Target, a DUF4296 domain-containing protein from Hymenobacter: MKNRFVLLLFLLSGIVGACQKPEDVVPPRQLVPQNKMVSLLADIHILESRVDAAALPTDSARALFRQQQQQLFKRYDVTDSSFRQSYRYYAVHGKDLDDIYKTVVDTLSKREIRLGGHPE

Starting nanobody, numbered sequentially along the chain: EVQLVESGGGLVQPGGSLRLSCAASGFTFSLADMGWFRQAPGQEREFVAWIRYSGDTTYYSDSAKGRFTISRDNAKNTVYLQMNSLKPEDTGVYFCAKNYGGFFWGPEFASWGQGTQVTVSS

Co-folded model of the target and the binder:
């Protein structure tokens, strides 16, 4: 990590997360549709729960998560770049991301996943 | 839109305690992971503590383990950092972070507050 939390090398020296005003952000060329984003995010959160249950040191947990997340991206035919750009696009349109996450939580509840998180 | 407002910073002697608060609005708080980071002058912002949206899992930096406790109150849309046994090296601006994507996604997905100053000096 260079000198800032957000990688300034990719987002200019301000590291503000957007190239322009939030309402004017152009959708990425390979926008992940909301329905696919819901399924992918639900699976990513299941992965996070599984990594938590492994009780690894933080750096090892992060490395395992990244490795396994790439397998999820391959399964969904999504690149890391298209996922990150799509997530930021929905985040800039804040209501969209919030709506996606309400559906993600509903999806996780219906799957009744218990991987160390212990919600139900 | 997303607003995170930190408070509770101040000047304290080594060995003292402070409790930081972060009041959150503009998103569904109960769906988001929350965390604390700090930045000393001329240094990179560093991870301190993280709490899952469910409240059941926490992560701490090595420097924070055993001294700091992160907690959340979803009814008040607030996350807390209880800091005990403070040391001069804990001095810095403490930032609240919000992330729907979880701890392992990294800081580029987070929203940030403006920070609260913590100064530990003898």
């Amino acid at each position: 990590m260079k000198n800032r939390f957000v990688l300034l090398l990719f987002l200019l020296s301000g590291i503000v997360g957007a190239c322009q005003k939030p309402e004017d952000v152009v959708p990425p060329r390979q926008l992940v549709p909301q329905n696919k984003m819901v399924s992918l995010l639900a699976d990513i959160h299941i992965l996070e729960s599984r990594v938590d249950a492994a009780a690894l040191p933080t750096d090892s947990a992060r490395a395992l998560f990244r490795q396994q997340q790439q397998q999820l991206f391959k399964r969904y035919d999504v690149t890391d770049s298209s996922f990150r750009q799509s997530y930021r696009y929905y985040a800039v349109h804040g209501k969209d991301l919030d709506d996606i996450y309400k559906t993600v939580v509903d999806t996780l509840s219906k799957r009744e996943i218990r991987l160390g998180g212990h919600p139900e | 839109e997303v607003q995170l407002v930190e408070s509770g910073g101040g000047l304290v002697q080594p060995g003292g305690s402070l409790r930081l608060s972060c009041a959150a609005s503009g998103f569904t708080f109960s769906l988001a992971d929350m965390g604390w980071f700090r930045q000393a002058p001329g240094q990179e912002r560093e991870f301190v503590a993280w709490i899952r949206y469910s409240g059941d899992t926490t992560y701490y930096s090595d420097s924070a383990k055993g001294r700091f406790t992160i907690s959340r109150d979803n009814a008040k849309n607030t996350v807390y950092l209880q800091m005990n046994s403070l040391k001069p090296e804990d001095t810095g601006v403490y930032f609240c972070a919000k992330n729907y994507g979880g701890f392992f996604w990294g800081p580029e997905f987070a929203s940030w507050g403006q920070g609260t100053q913590v100064t530990v000096s003898s």

All structures and binding outcomes here are predictions from a modeled interface, not measurements.

## Trial 1: F104P and W105F

Together, F104P and W105F in CDR3 were predicted to impair binding. In the starting nanobody, F104 lay against target E48, V51, A61, R62 and F65, and W105 against target L41, I44, F83 and Y87. The variant could not be placed reliably, so its contacts were unknown. Proline removed an aromatic ring and constrained the backbone, while phenylalanine offered less surface than tryptophan, and either could have spoiled the fit. The starting design remained the baseline.

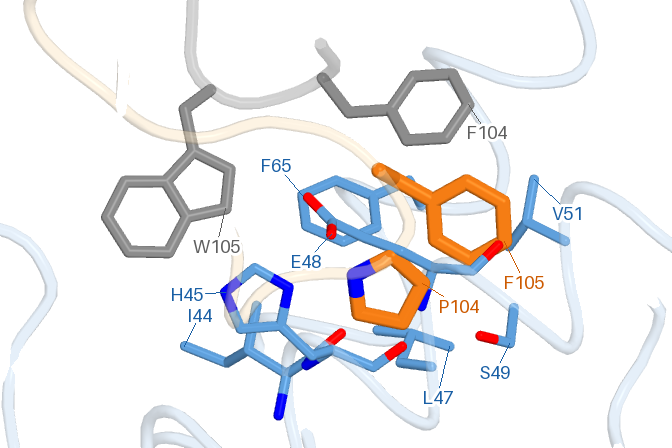
F104P and W105F laid onto the baseline pose, with old side chains gray, new ones orange, and target residues including I44, E48, V51 and F65 blue. Here and below, any dashes link polar atoms that lie close in one sampled model; the text counts only contacts that most of the models share.

## Trial 2: R52S and T57R

The CDR2 pair R52S and T57R was computed to be favorable and became the baseline. Binder R52 had formed salt bridges with target E48 and D52, whereas serine made no lasting contact. At binder position 57, arginine turned simple packing against target D52 into a salt bridge. The nanobody shifted, bringing the backbone of its G102, F103 and F104 into hydrogen bonds with target E48, although F104 lost its packing on target R62. Moving the positive charge may have kept the acidic patch paired while letting CDR3 settle against it.

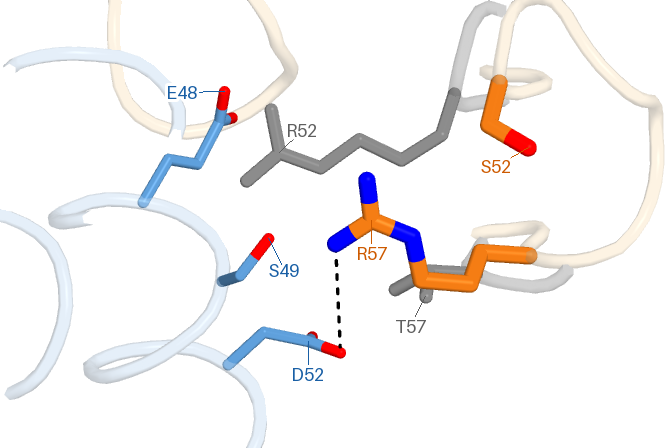
R52S and T57R beside target E48, S49 and D52.

## Trial 3: F27Y and E108Y

With F27Y in CDR1 and E108Y in CDR3, the nanobody was far less likely to bind, by the model. Either ring at position 27 only grazed target D98. Binder E108, however, had formed salt bridges with target R84 and R88, which tyrosine traded for packing on target R84 and Y87. The pose moved, and binder G102, W105 and F109 lost contacts. The missing negative charge seemed the likelier cause, though the changes were not separated. Neither was kept.

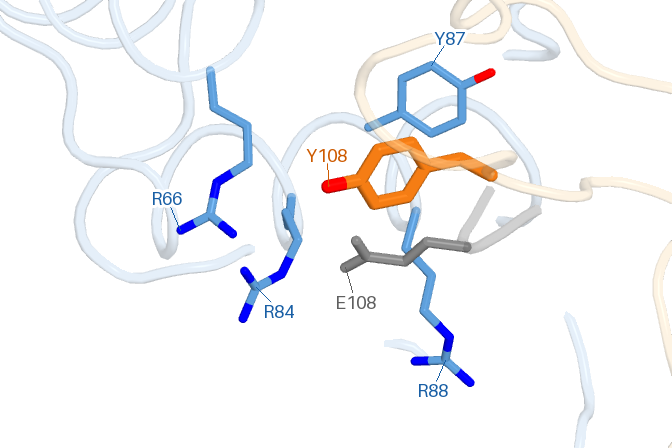
E108Y with target R66, R84, Y87 and R88.

## Trial 4: L31I and Y53F

L31I in CDR1 and Y53F in CDR2 were together predicted to improve binding, and both entered the baseline. Isoleucine kept leucine's contacts with target Y101, K102 and V105. Binder Y53 had no consistent partner, but phenylalanine rested against target V105, and binder T28 gained packing on target K102. Removing the hydroxyl plausibly suited the ring to the nonpolar valine, although isoleucine's different shape may also have contributed.

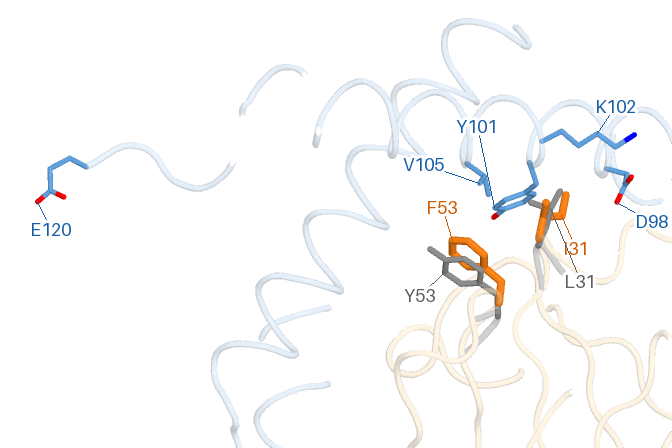
L31I and Y53F near target D98, Y101, K102 and V105.

## Trial 5: F104N

On its own, F104N was computed to be strongly unfavorable and was set aside. The phenylalanine had nestled among target E48, V51, D52, A61, R62 and F65, with its backbone hydrogen-bonded to E48. Asparagine merely brushed target R62, and in the altered pose binder E108 and F109 lost their hold on target R88. A small polar amide apparently could not fill this partly hydrophobic site between helices.

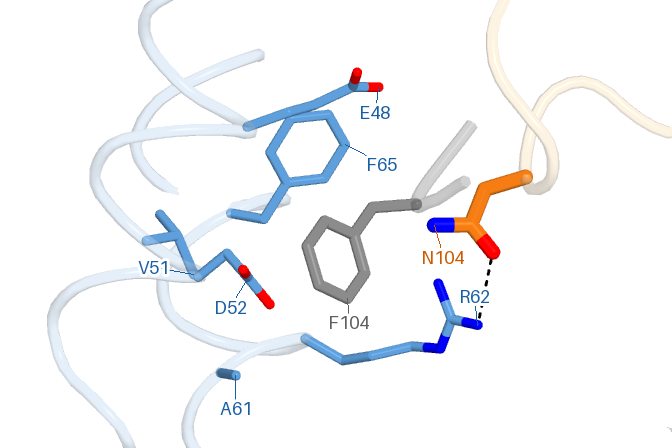
F104N among target E48, V51, D52, A61, R62 and F65.

## Trial 6: F104D

F104D left the nanobody much less likely to bind, by the model, and the baseline stood. No dependable pose emerged to compare with the old one. Aspartate would have removed the ring from target V51, A61 and F65 and placed a negative charge near target E48 and D52, probably adding repulsion to lost packing.

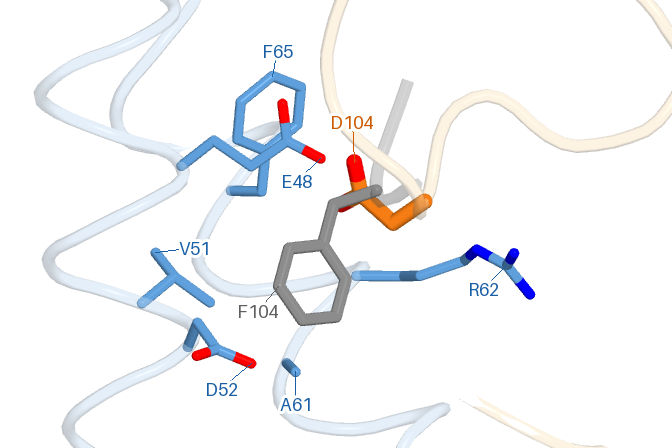
F104D laid onto the baseline pose, with target E48, V51, D52 and F65.

## Trial 7: S52R

S52R, which restored the starting residue in CDR2, was predicted to improve binding and was carried forward. Serine had made no steady contact, and arginine only lightly touched target H45, E48 and S49, while binder G102 lost its backbone hydrogen bond to target E48. These contacts did not explain the gain, though longer-range attraction to the acidic patch was possible. The result also suggested that the benefit in trial 2 had come from T57R.

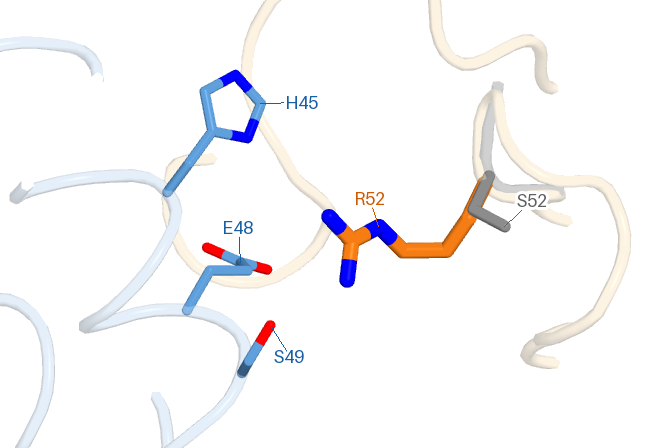
S52R beside target H45, E48 and S49.

## Trial 8: F103N and E108D

Combining F103N with E108D in CDR3 was computed to be highly unfavorable. Binder F103 had packed against target T58 and R62, with backbone hydrogen bonds to target E48 and R62, while asparagine made only glancing contacts. The shorter acid at binder position 108 still paired with target R84 but no longer with R88. As the pose moved, binder W105 also left target L41 and I44. Both the lost ring and the reduced reach may have mattered, and neither change was kept.

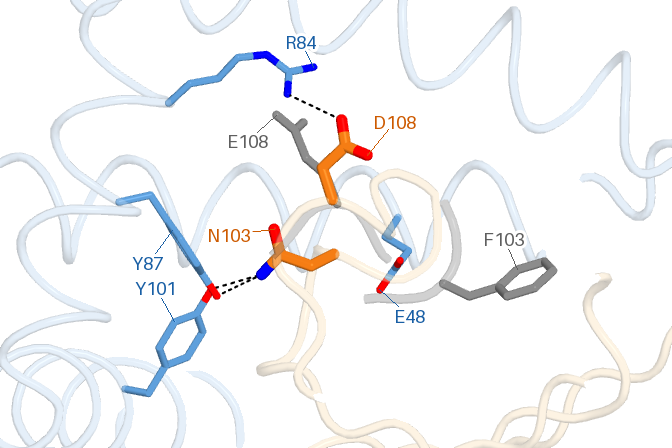
F103N and E108D with target E48, R84, Y87 and Y101, the old binder laid onto the new pose.

## Trial 9: N99D and P107D

The CDR3 changes N99D and P107D were predicted to impair binding severely, leaving the baseline as it was. Neither position held a steady target contact before or after, so local contacts gave no explanation. The nanobody nevertheless shifted: its I31 came off target K102, its Y100 came off target L97, and its Y59 lost the hydrogen bond to target D52. New contacts, including a hydrogen bond from binder R57 to target S49, evidently did not compensate. The added charges or the loss of proline's rigidity may have reshaped the loop.

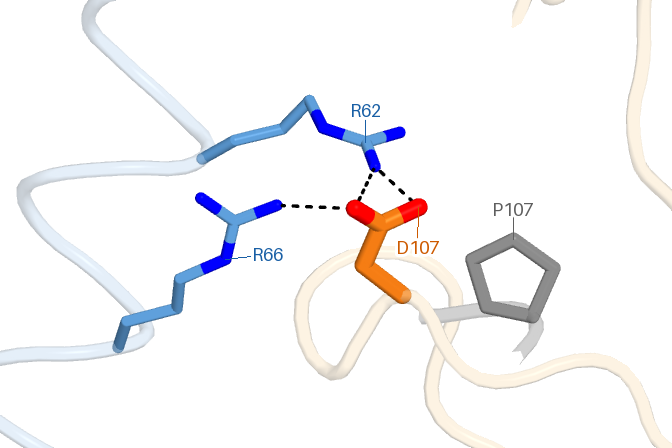
P107D with target R62 and R66, the old binder laid onto the new pose.

## Trial 10: Y59F

Y59F in CDR2 was computed to be about neutral. Tyrosine had both packed against target D52 and hydrogen-bonded to it, and phenylalanine kept only the packing. The bond therefore seemed to add little, perhaps because binder R57 already paired with that aspartate. The baseline retained tyrosine.

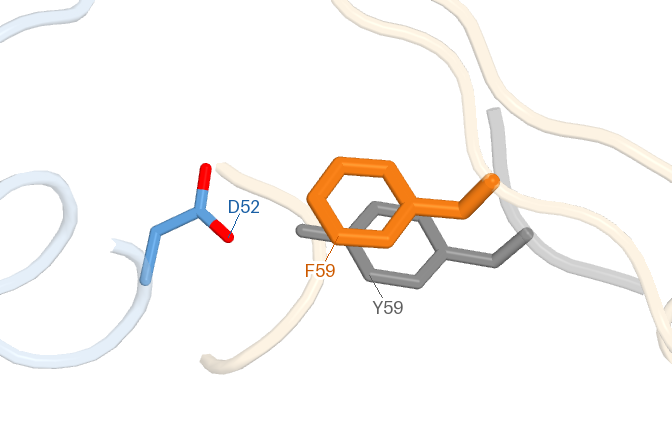
Y59F next to target D52.

## Trial 11: Y100T and G101F

By the model, Y100T with G101F made binding far less likely, and both CDR3 changes were dropped. Binder Y100 had lain against target L97, D98 and Y101 and hydrogen-bonded to D98, while binder G101 just touched target Y101. The variant had no trustworthy pose. Threonine probably lacked the tyrosine's reach, and a bulky ring in place of glycine may have crowded or stiffened the loop.

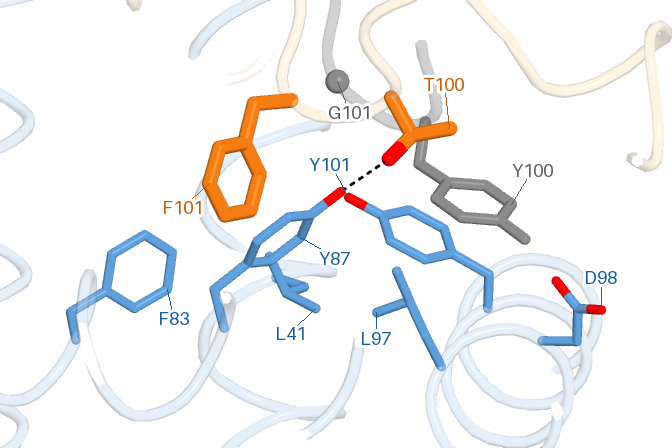
Y100T and G101F with target Y87, L97, D98 and Y101.

## Trial 12: E108Q and F109Y

E108Q and F109Y were jointly predicted to impair binding greatly. Glutamine lost the salt bridges to target R84 and R88 and found no stable partner. Tyrosine at binder position 109 stayed against target Y87 and R88 but left R84. The pose changed, adding some contacts elsewhere but costing binder F103, F104 and W105 part of their packing. Since glutamine resembles glutamate in size, the lost charge was a plausible cause, though the new hydroxyl could not be excluded. The baseline was unchanged.

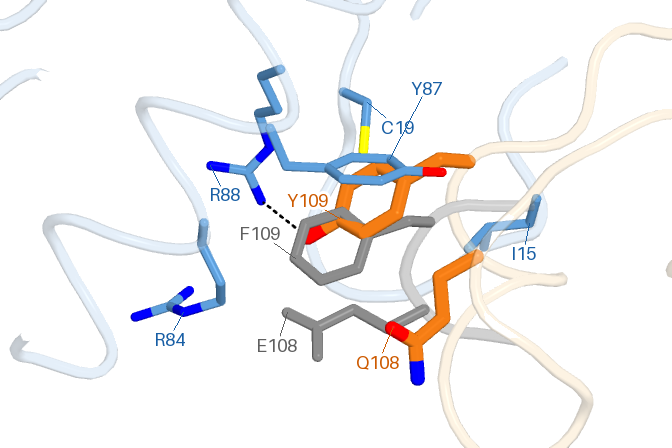
E108Q and F109Y near target R84, Y87 and R88.

## Trial 13: F104N and W105T

The pairing of F104N with W105T was computed to be very unfavorable and was not adopted. Both new residues hydrogen-bonded to target E48. However, asparagine retained packing only on target E48 and F65, and threonine gave up tryptophan's contacts with target L41, I44, F65, F83 and Y87. Binder F103 also lost its backbone bond to target E48. Extra hydrogen bonds appeared to be a poor substitute for buried aromatic surface.

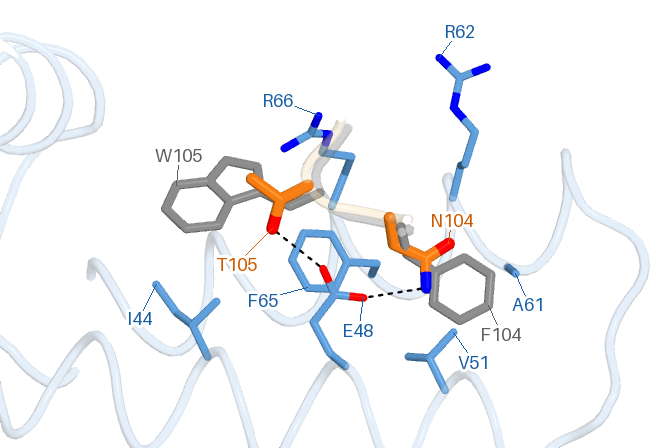
F104N and W105T among target I44, E48, V51, R62 and F65.

## Trial 14: F27R and W105F

A variant carrying F27R and W105F was much less likely to bind, by the model, so the baseline held. Binder F27 had only skimmed target D98, whereas arginine lay against the likewise positive target K102. Neighboring binder T28 lost its hydrogen bonds to target D98. At binder position 105, the smaller ring still reached target I44, F83 and Y87, but not L41 or F65. Charge repulsion and an underfilled pocket could each have contributed.

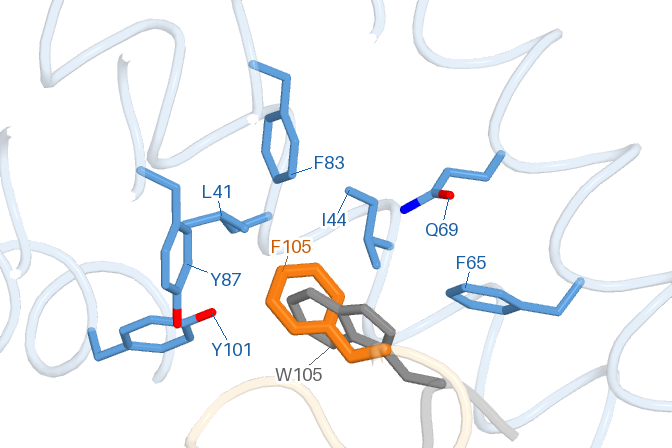
W105F with target L41, I44, F65, F83 and Y87.

## Trial 15: I31L and F103Y

I31L together with F103Y was predicted to impair binding sharply, and neither was kept. Leucine held on to target Y101 and V105 but lost K102. Tyrosine only grazed target T58 and R62, without phenylalanine's packing or its backbone bonds to target E48 and R62. Binder F109 also left target R88, although binder R52 gained a salt bridge to target D52. The added hydroxyl may have unseated the ring, but its effect was not isolated.

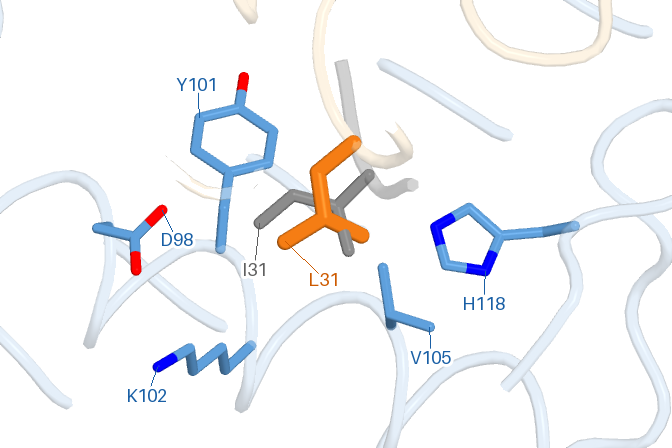
I31L near target D98, Y101, K102 and V105.

## The best design and what the predictions favored

The baseline from trial 7 ranked highest. It differed from the start by L31I, Y53F and T57R, had a confidently modeled interface, and was far more likely to bind, by the model.

Final nanobody: EVQLVESGGGLVQPGGSLRLSCAASGFTFSIADMGWFRQAPGQEREFVAWIRFSGDRTYYSDSAKGRFTISRDNAKNTVYLQMNSLKPEDTGVYFCAKNYGGFFWGPEFASWGQGTQVTVSS

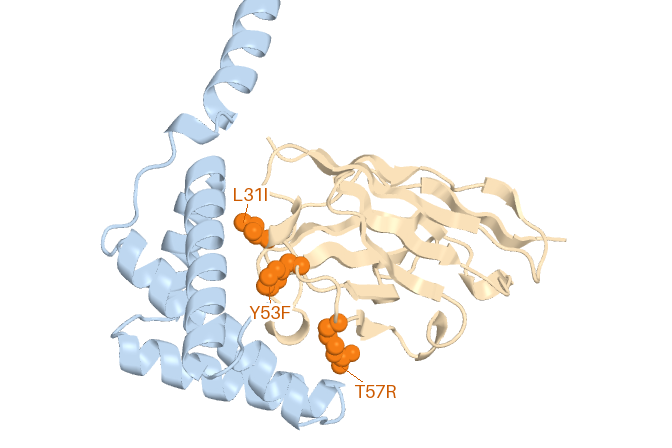
The whole final complex, with the target pale blue, the binder pale orange and the side chains that differ from the start as orange spheres.

The predictions favored an aromatic CDR3 spread across the target's helices. Binder F104, against target V51, A61 and F65, had the clearest support, since it was changed alone. Paired changes also pointed to a large W105 in the hydrophobic pocket around target L41, I44 and F83, to F103 against target T58 and R62, and to Y100 against target L97, D98 and Y101.

Around that core, the model preferred complementary charges: a glutamate at binder position 108, long enough to reach target R84 and R88, and arginines at binder positions 52 and 57 near target E48 and D52. Binder I31 and F53 supplied nonpolar cover for target V105, binder F109 lay on target Y87, and binder T28 hydrogen-bonded to target D98. Binder position 59 accepted either tyrosine or phenylalanine.

The predictions argued most directly against small polar or acidic residues at binder position 104. With the uncertainty of paired changes, they also disfavored shrinking the other CDR3 aromatics, adding hydroxyls at 103 or 109, shortening or neutralizing E108, introducing acids at 99 and 107, and placing a positive charge beside target K102.